A tryptophan on a loop of the MPN domain-containing protein is the landmark of the site considered here, which also takes in a neighbouring helix bearing both nonpolar and charged side chains. A 64-residue minibinder meets loop and helix mainly through its first two strands. All structures, and every gain, loss or absence of effect described below, are computed rather than measured.

Target sequence: MLRLPAAVRTSMVAHAREGAPAEVCGVLAGTHNDQSTASAAARATNAAAAPRSRYELDPGEQLTLMRDLEANGHEVVGFYHSHPRGPPAPSDVDAHEATWVGYSYVIVSLGGDEPVVRSWRWTGERFEREAVRVQD

Starting binder sequence: MKVFWRIRRINKNTYALEFYYFEDGKPVLAATIELPKSIIPKISNKTIKKLMKLIEKLVKELKQ

In silico complex, binder last:
Amino acid sequence: MLRLPAAVRTSMVAHAREGAPAEVCGVLAGTHNDQSTASAAARATNAAAAPRSRYELDPGEQLTLMRDLEANGHEVVGFYHSHPRGPPAPSDVDAHEATWVGYSYVIVSLGGDEPVVRSWRWTGERFEREAVRVQD
Amino acid sequence: MKVFWRIRRINKNTYALEFYYFEDGKPVLAATIELPKSIIPKISNKTIKKLMKLIEKLVKELKQ
Repeated sequence: MLRLPAAVRTSMVAHAREGAPAEVCGVLAGTHNDQSTASAAARATNAAAAPRSRYELDPGEQLTLMRDLEANGHEVVGFYHSHPRGPPAPSDVDAHEATWVGYSYVIVSLGGDEPVVRSWRWTGERFEREAVRVQD
Repeated sequence: MKVFWRIRRINKNTYALEFYYFEDGKPVLAATIELPKSIIPKISNKTIKKLMKLIEKLVKELKQ
């Protein structure tokens, strides 16, 4: 399960809308466990060569964001990216590229009438959907 | 000096745990541990934190 403050959800949706039709990505930080809390989101640059259909988080930027978030007393809990036209579910490419076992992968989909935010845990072999609890 | 980590897929069967510290605002690779895919789900956060601390000690000793 992922506990997601409403302000953090809103910021991810705003980021996704600002970046459309390109995919956007970022880092989620807070408290990492089976019921993670994503207290903060940090925007990252999508470094992919084809950003309308893929995302890539530059390794150096990822490490810098992680350092800055941990300096504020948070730990990494996961990552997010957007599907401007695709479903709120991981693609085959997302599953092929995932590496952070037990961390949350949040997908913000703009493909329907309203933004949809879903979270998935990477098991090392597949994404398993987890409940998102939006908090005020 | 604090050590940070990330995980990278090398190929379909092999992953790398990569450990970094920052020097003059830039990430410097301190160590890499290559592991089979089958081992990755068995690695606990506690084990990762122990590795981070060991690598912190090593980097301090080598930079003397």

Each design alters the parent, meaning the best binder found up to that point.

The first design makes the change W5->H in the binder's first strand, where the tryptophan rests against target W100 and Y103. Under this change, interaction with the target is predicted to be favoured. Histidine keeps the W100 contact and forms a hydrogen bond to Y103, suggesting that a compact polar ring suits this aromatic pair. H5 is carried forward.

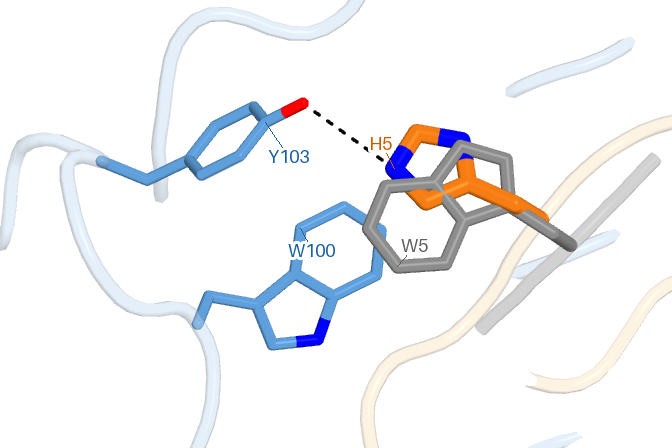
W5->H beside target W100 and Y103, with the old side chain in gray, the new in orange and target residues in blue. The close-ups each come from a single predicted structure, whose polar contacts are dashed; some don't hold up in repeat predictions, and the text doesn't count them.

I7->Q replaces an isoleucine that lies against target T99 and W100 and makes a backbone hydrogen bond to T99. The predicted effect is that binding gets much weaker. No reliable placement of the binder emerges. A polar, flexible side chain may support the backbone pairing less well than isoleucine does.

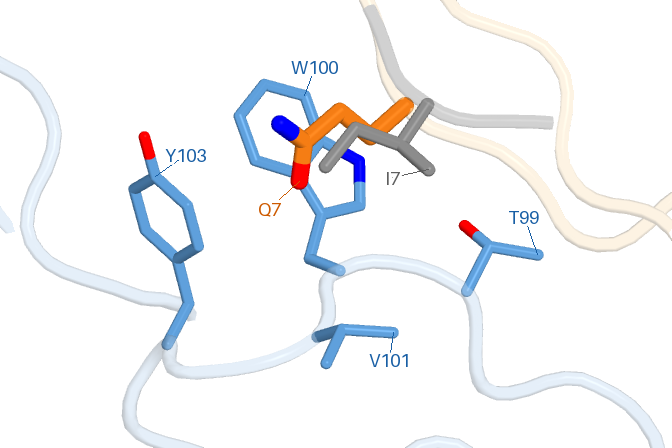
I7->Q, laid onto the parent's pose, near target T99 and W100.

F4->M alters the phenylalanine that covers M66, R67 and E70 on the target helix. With methionine, modelled binding comes out far weaker than for the parent. The complex has no dependable arrangement to inspect, but nonpolar character alone seems insufficient here.

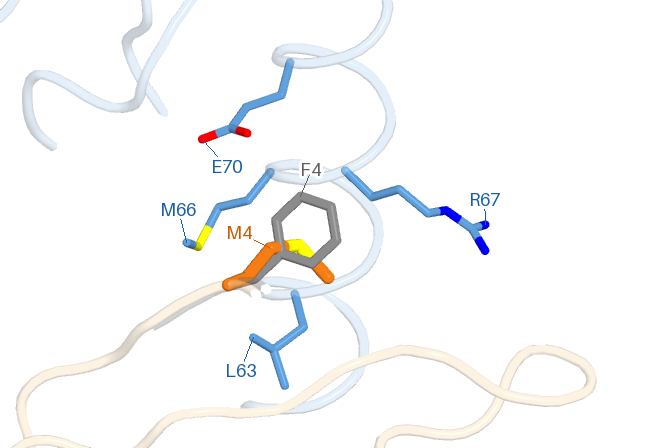
F4->M, laid onto the parent's pose, near target L63, M66, R67 and E70.

The next design pairs F4->L, at that same helix contact, with P41->I, where the proline touches target V101. Predicted engagement of the target intensifies. L4 keeps M66 and R67 and trades E70 for L63, while I41 only grazes V101, T123 and G124. Binder K37 gains a hydrogen bond to the target G124 backbone, as binder I40 and N45 lose their contacts. Leucine may fit the helix more closely, although neither change can be credited alone. Both enter the parent.

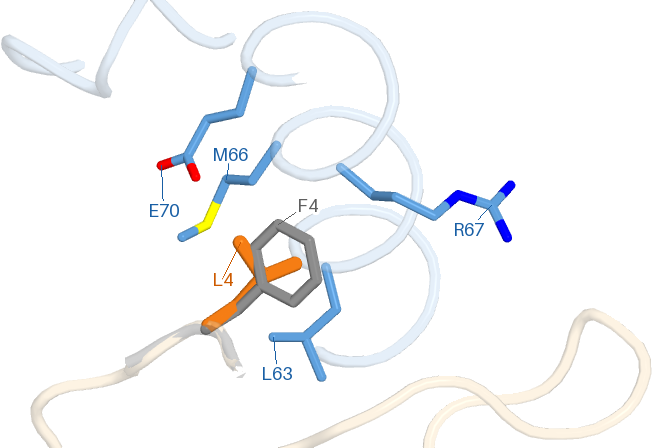
F4->L against target L63, M66, R67 and E70.

I7->V and R9->D together alter the isoleucine on target T99 and W100 and an arginine that hydrogen-bonds to the backbone of target H96 and A98. The computed verdict is greatly reduced binding. V7 preserves the isoleucine's contacts, whereas D9 loses both bonds and merely rests on T99; contacts elsewhere also shift. Aspartate's carboxylate cannot donate hydrogen bonds to backbone carbonyls, a plausible cause, though the smaller valine may contribute.

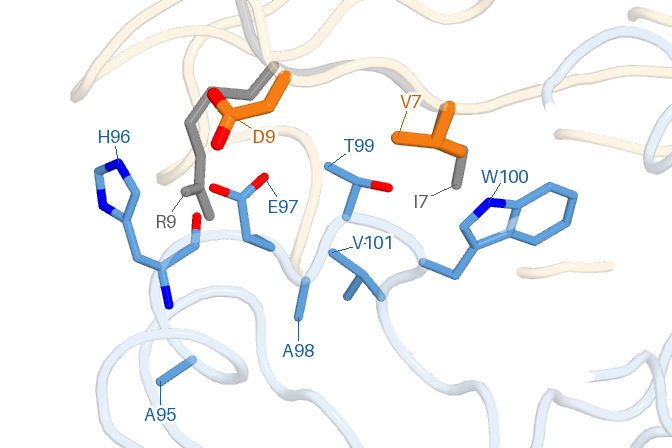
I7->V and R9->D along target residues A95 to V101.

L4->W puts a large ring system where leucine meets target L63, M66 and R67. Predicted binding moves steeply downward. Tryptophan gains a hydrogen bond to E70 but gives up L63, and binder R9 loses its bond to target A98. The added bulk may disturb the seating of the whole strand.

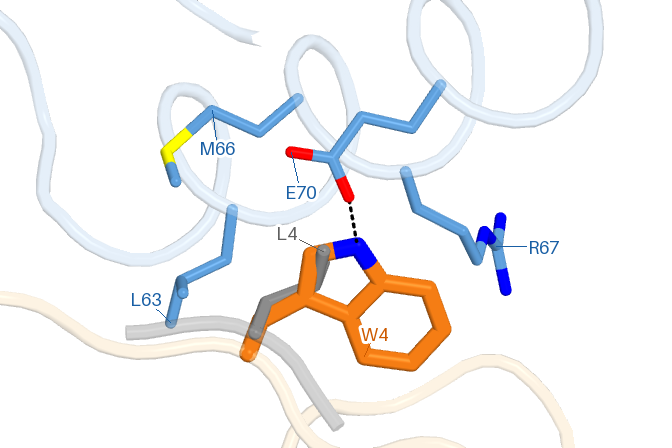
L4->W against target L63, M66, R67 and E70.

R6->F replaces an arginine that lies across target P59, Q62, L63 and W100 and hydrogen-bonds to Q62. Under this change, the interaction is expected to be favoured. Phenylalanine touches the same residues without the bond, and binder N45 regains a hydrogen bond to target H32. This largely nonpolar patch probably accommodates a ring more readily than a charge. F6 is kept.

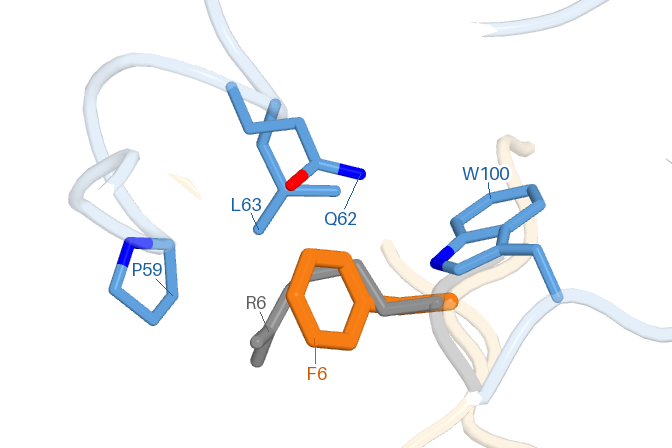
R6->F among target P59, Q62, L63 and W100.

I7->Q is now made in this parent, whose isoleucine still contacts target T99 and W100. The likely effect, as computed, is much weaker binding. Once more the binder cannot be placed with confidence, which supports a need for nonpolar packing beside the loop.

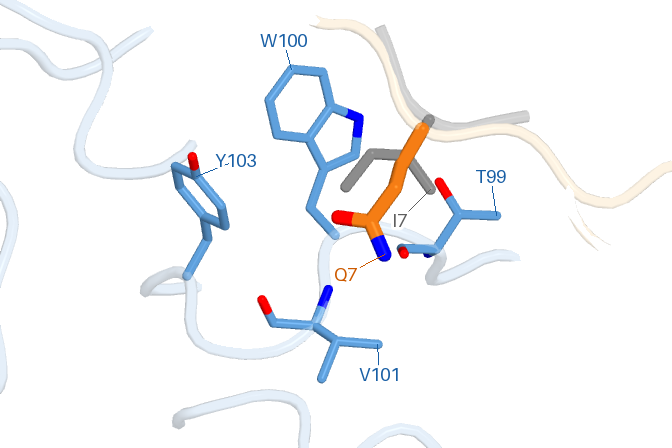
I7->Q, superimposed on the parent's pose, beside target T99, W100, V101 and Y103.

V59->I enlarges a residue of the binder's second helix that has no lasting contact with the target. Predicted binding comes out about equal to the parent's. Isoleucine is likewise out of reach, which presumably explains the indifference, and V59 stays.

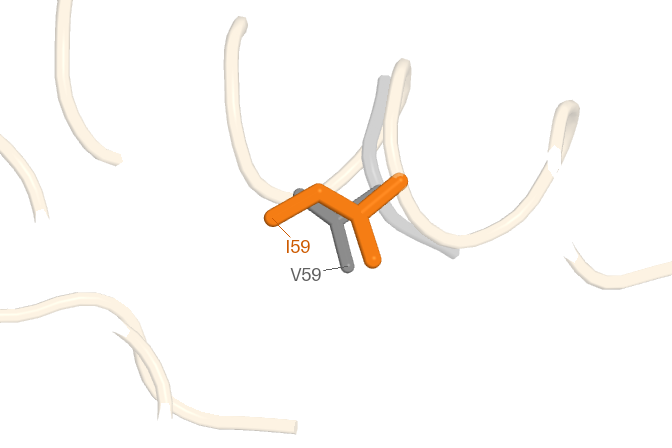
V59->I, with no target residue near enough to draw.

H5->S substitutes a short hydroxyl side chain for the histidine that rests on target W100 and hydrogen-bonds to Y103. Modelled engagement wanes sharply. No trustworthy complex results; serine is perhaps too small to cover W100 while reaching Y103.

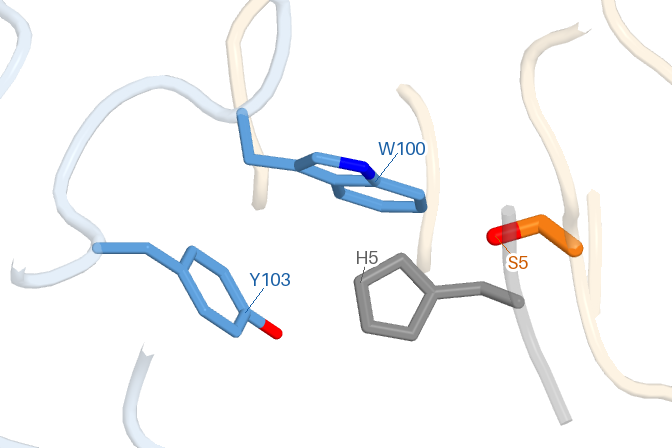
H5->S beside target W100 and Y103.

K49->Y, in the binder's second helix, replaces a lysine that forms a salt bridge with target E75. The verdict is reduced predicted binding. Tyrosine finds no stable partner, so the lost charge pair is the probable cost.

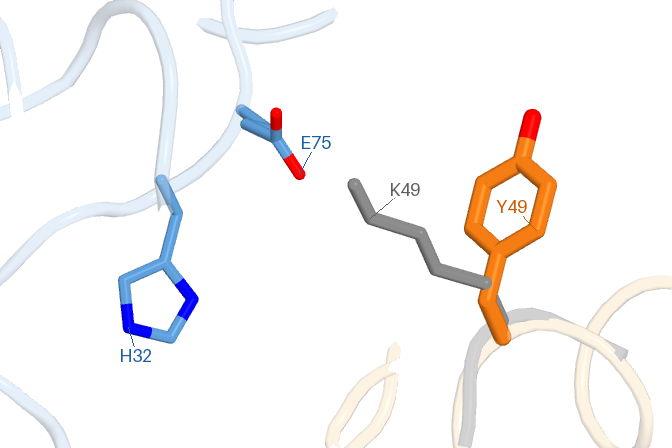
K49->Y near target H32 and E75.

I41->T introduces a smaller, more polar residue in the binder's first helix, where isoleucine leans on target G124. Computed binding shows no clear movement in either direction. Threonine touches V101 instead, perhaps an even exchange, and the parent retains I41.

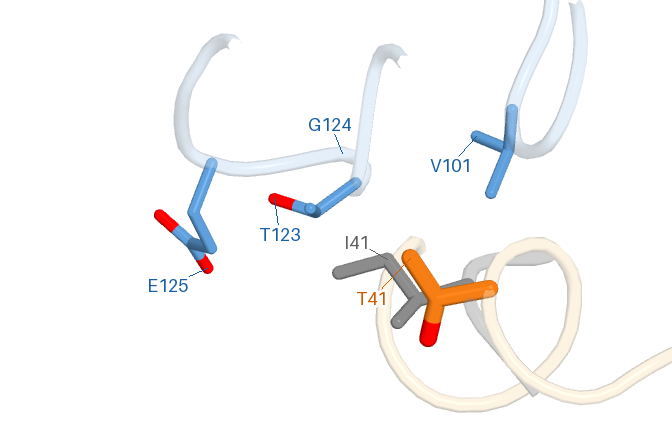
I41->T beside target V101, T123, G124 and E125.

M52->R alters a methionine of the binder's second helix that makes no persistent target contact. Under this change, the interaction is predicted to be favoured. Arginine forms a salt bridge with target E70, its length and charge apparently bringing an unused position into the interface. R52 joins the parent.

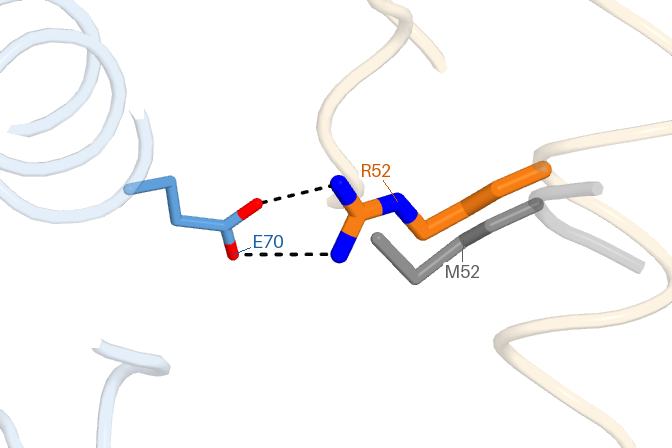
M52->R opposite target E70.

R52->E reverses the charge of the residue paired with target E70. The expected effect is that binding gets weaker. Glutamate holds no regular contact, and binder K49 switches its salt bridge from target E75 to E70. Binder N45 picks up a hydrogen bond to E75, while L4 leaves target L63. One lysine seemingly cannot serve both acidic residues, which strengthens the case for a positive charge at position 52.

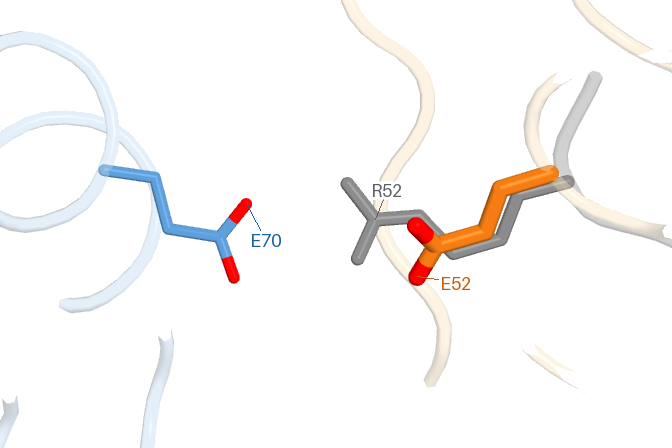
R52->E opposite target E70.

I41->L and N45->I are made together, at the isoleucine on target V101 and G124 and the asparagine that touches and hydrogen-bonds to target H32. With this pair, predicted binding comes out weaker than for the parent. L41 keeps G124 but exchanges V101 for E125, and I45 lies against H32 without the bond. Either the missing hydrogen bond or the shifted packing could be responsible.

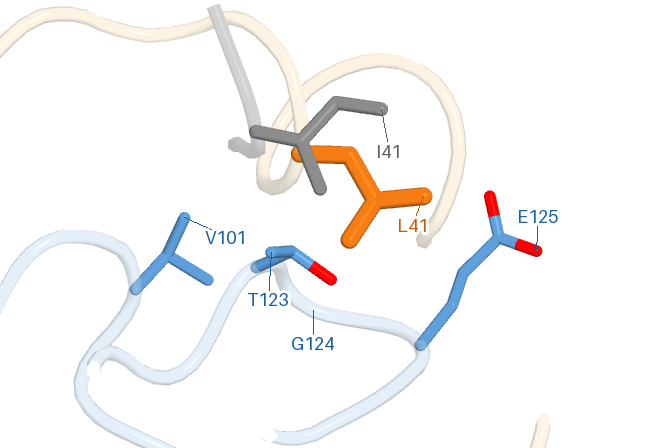
I41->L beside target V101, T123, G124 and E125.

I41->H places a polar ring where isoleucine meets target V101 and G124. Computed engagement of the target falls away steeply. The binder's position becomes uncertain, so no contacts explain the result. Since threonine is tolerated here, the ring's size or shape is a likelier cause than polarity alone.

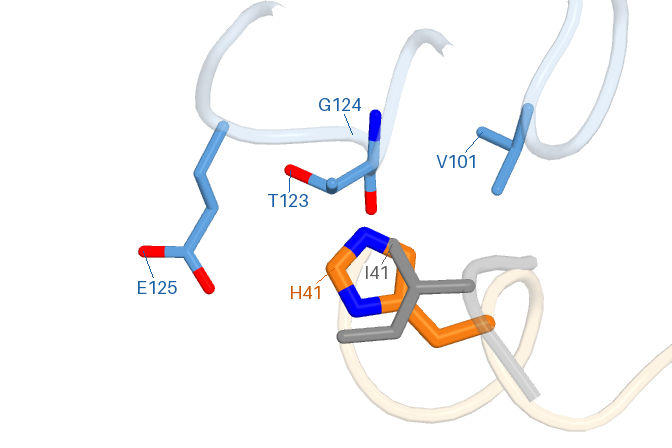
I41->H, overlaid on the parent's pose, near target V101, T123, G124 and E125.

H5->K exchanges the histidine on target W100 and Y103 for a long, charged side chain. The modelled verdict is reduced binding. Lysine touches both rings and keeps the hydrogen bond to Y103, but binder F6 loses its contact with W100 and binder R9 no longer rests on target T99. The bond alone appears insufficient, and histidine's compact shape may help its neighbours to settle.

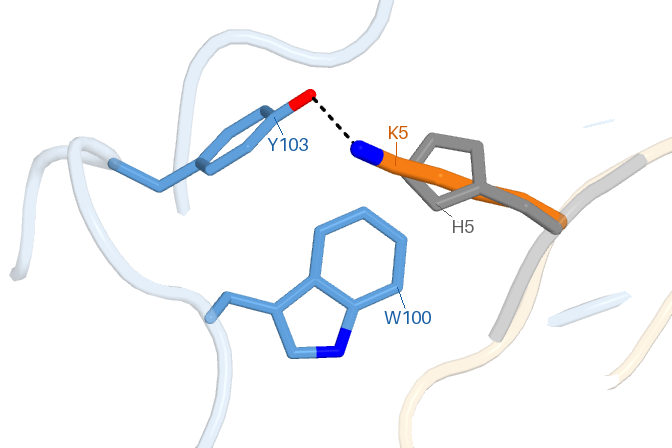
H5->K beside target W100 and Y103.

R8->P and I41->V alter a first-strand arginine that only brushes target T99 and the isoleucine on target V101 and G124. The direction of predicted binding is sharply downward. P8 remains at the fringe of T99, V41 keeps only V101, and binder L4 loses target L63. Proline lacks a backbone amide hydrogen and may distort the strand, although its effect cannot be separated from that of valine.

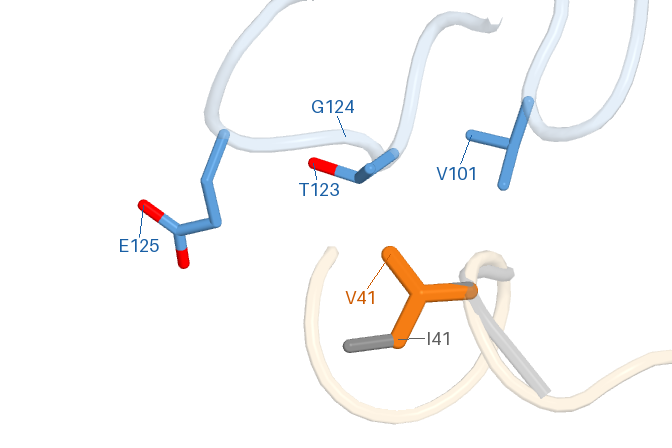
I41->V beside target V101, T123, G124 and E125.

R8->Y changes only that arginine, with its glancing contact on target T99. Under this change, the interaction is expected to be disfavoured. Tyrosine makes no sustained contact, and binder L4 again loses target L63. The direct contacts explain little, but a small shift of the strand is possible.

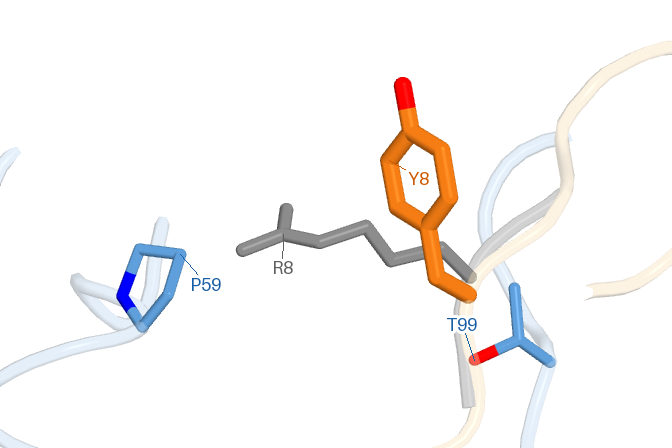
R8->Y near target P59 and T99.

The best design overall is therefore the one produced by M52->R, which also carries F4->L, W5->H, R6->F and P41->I. Its interface is modelled with confidence, and its predicted binding is far stronger than that of the starting binder.

Final binder sequence: MKVLHFIRRINKNTYALEFYYFEDGKPVLAATIELPKSIIIKISNKTIKKLRKLIEKLVKELKQ

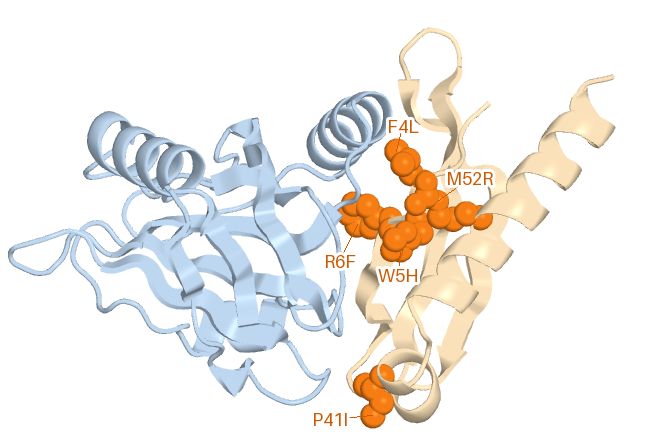
The whole final complex, with the target in pale blue, the binder in pale orange and side chains that differ from the start as orange spheres.

The predictions favour a binder whose first strand fits closely against both the target helix and the W100 loop. Toward the helix, they prefer leucine at position 4, on target L63, M66, R67 and E70, and phenylalanine at 6, spanning P59, Q62, L63 and W100; binder Y20, F22 and P27 add cover around L63. Toward the loop, they prefer histidine at 5 for target W100 and Y103, isoleucine at 7 beside the backbone bond to T99, and arginine at 9 as a donor to the H96 and A98 backbone.

At the edges, the models favour positive charges at binder positions 49 and 52, facing target E75 and E70, accept isoleucine or threonine at 41, and retain asparagine at 45 beside target H32. They argue against methionine or tryptophan at 4, serine or lysine at 5, glutamine at 7, tyrosine at 8 or 49, histidine at 41 and glutamate at 52. Proline at 8 and aspartate at 9 also look unfavourable, though each appears only alongside another change.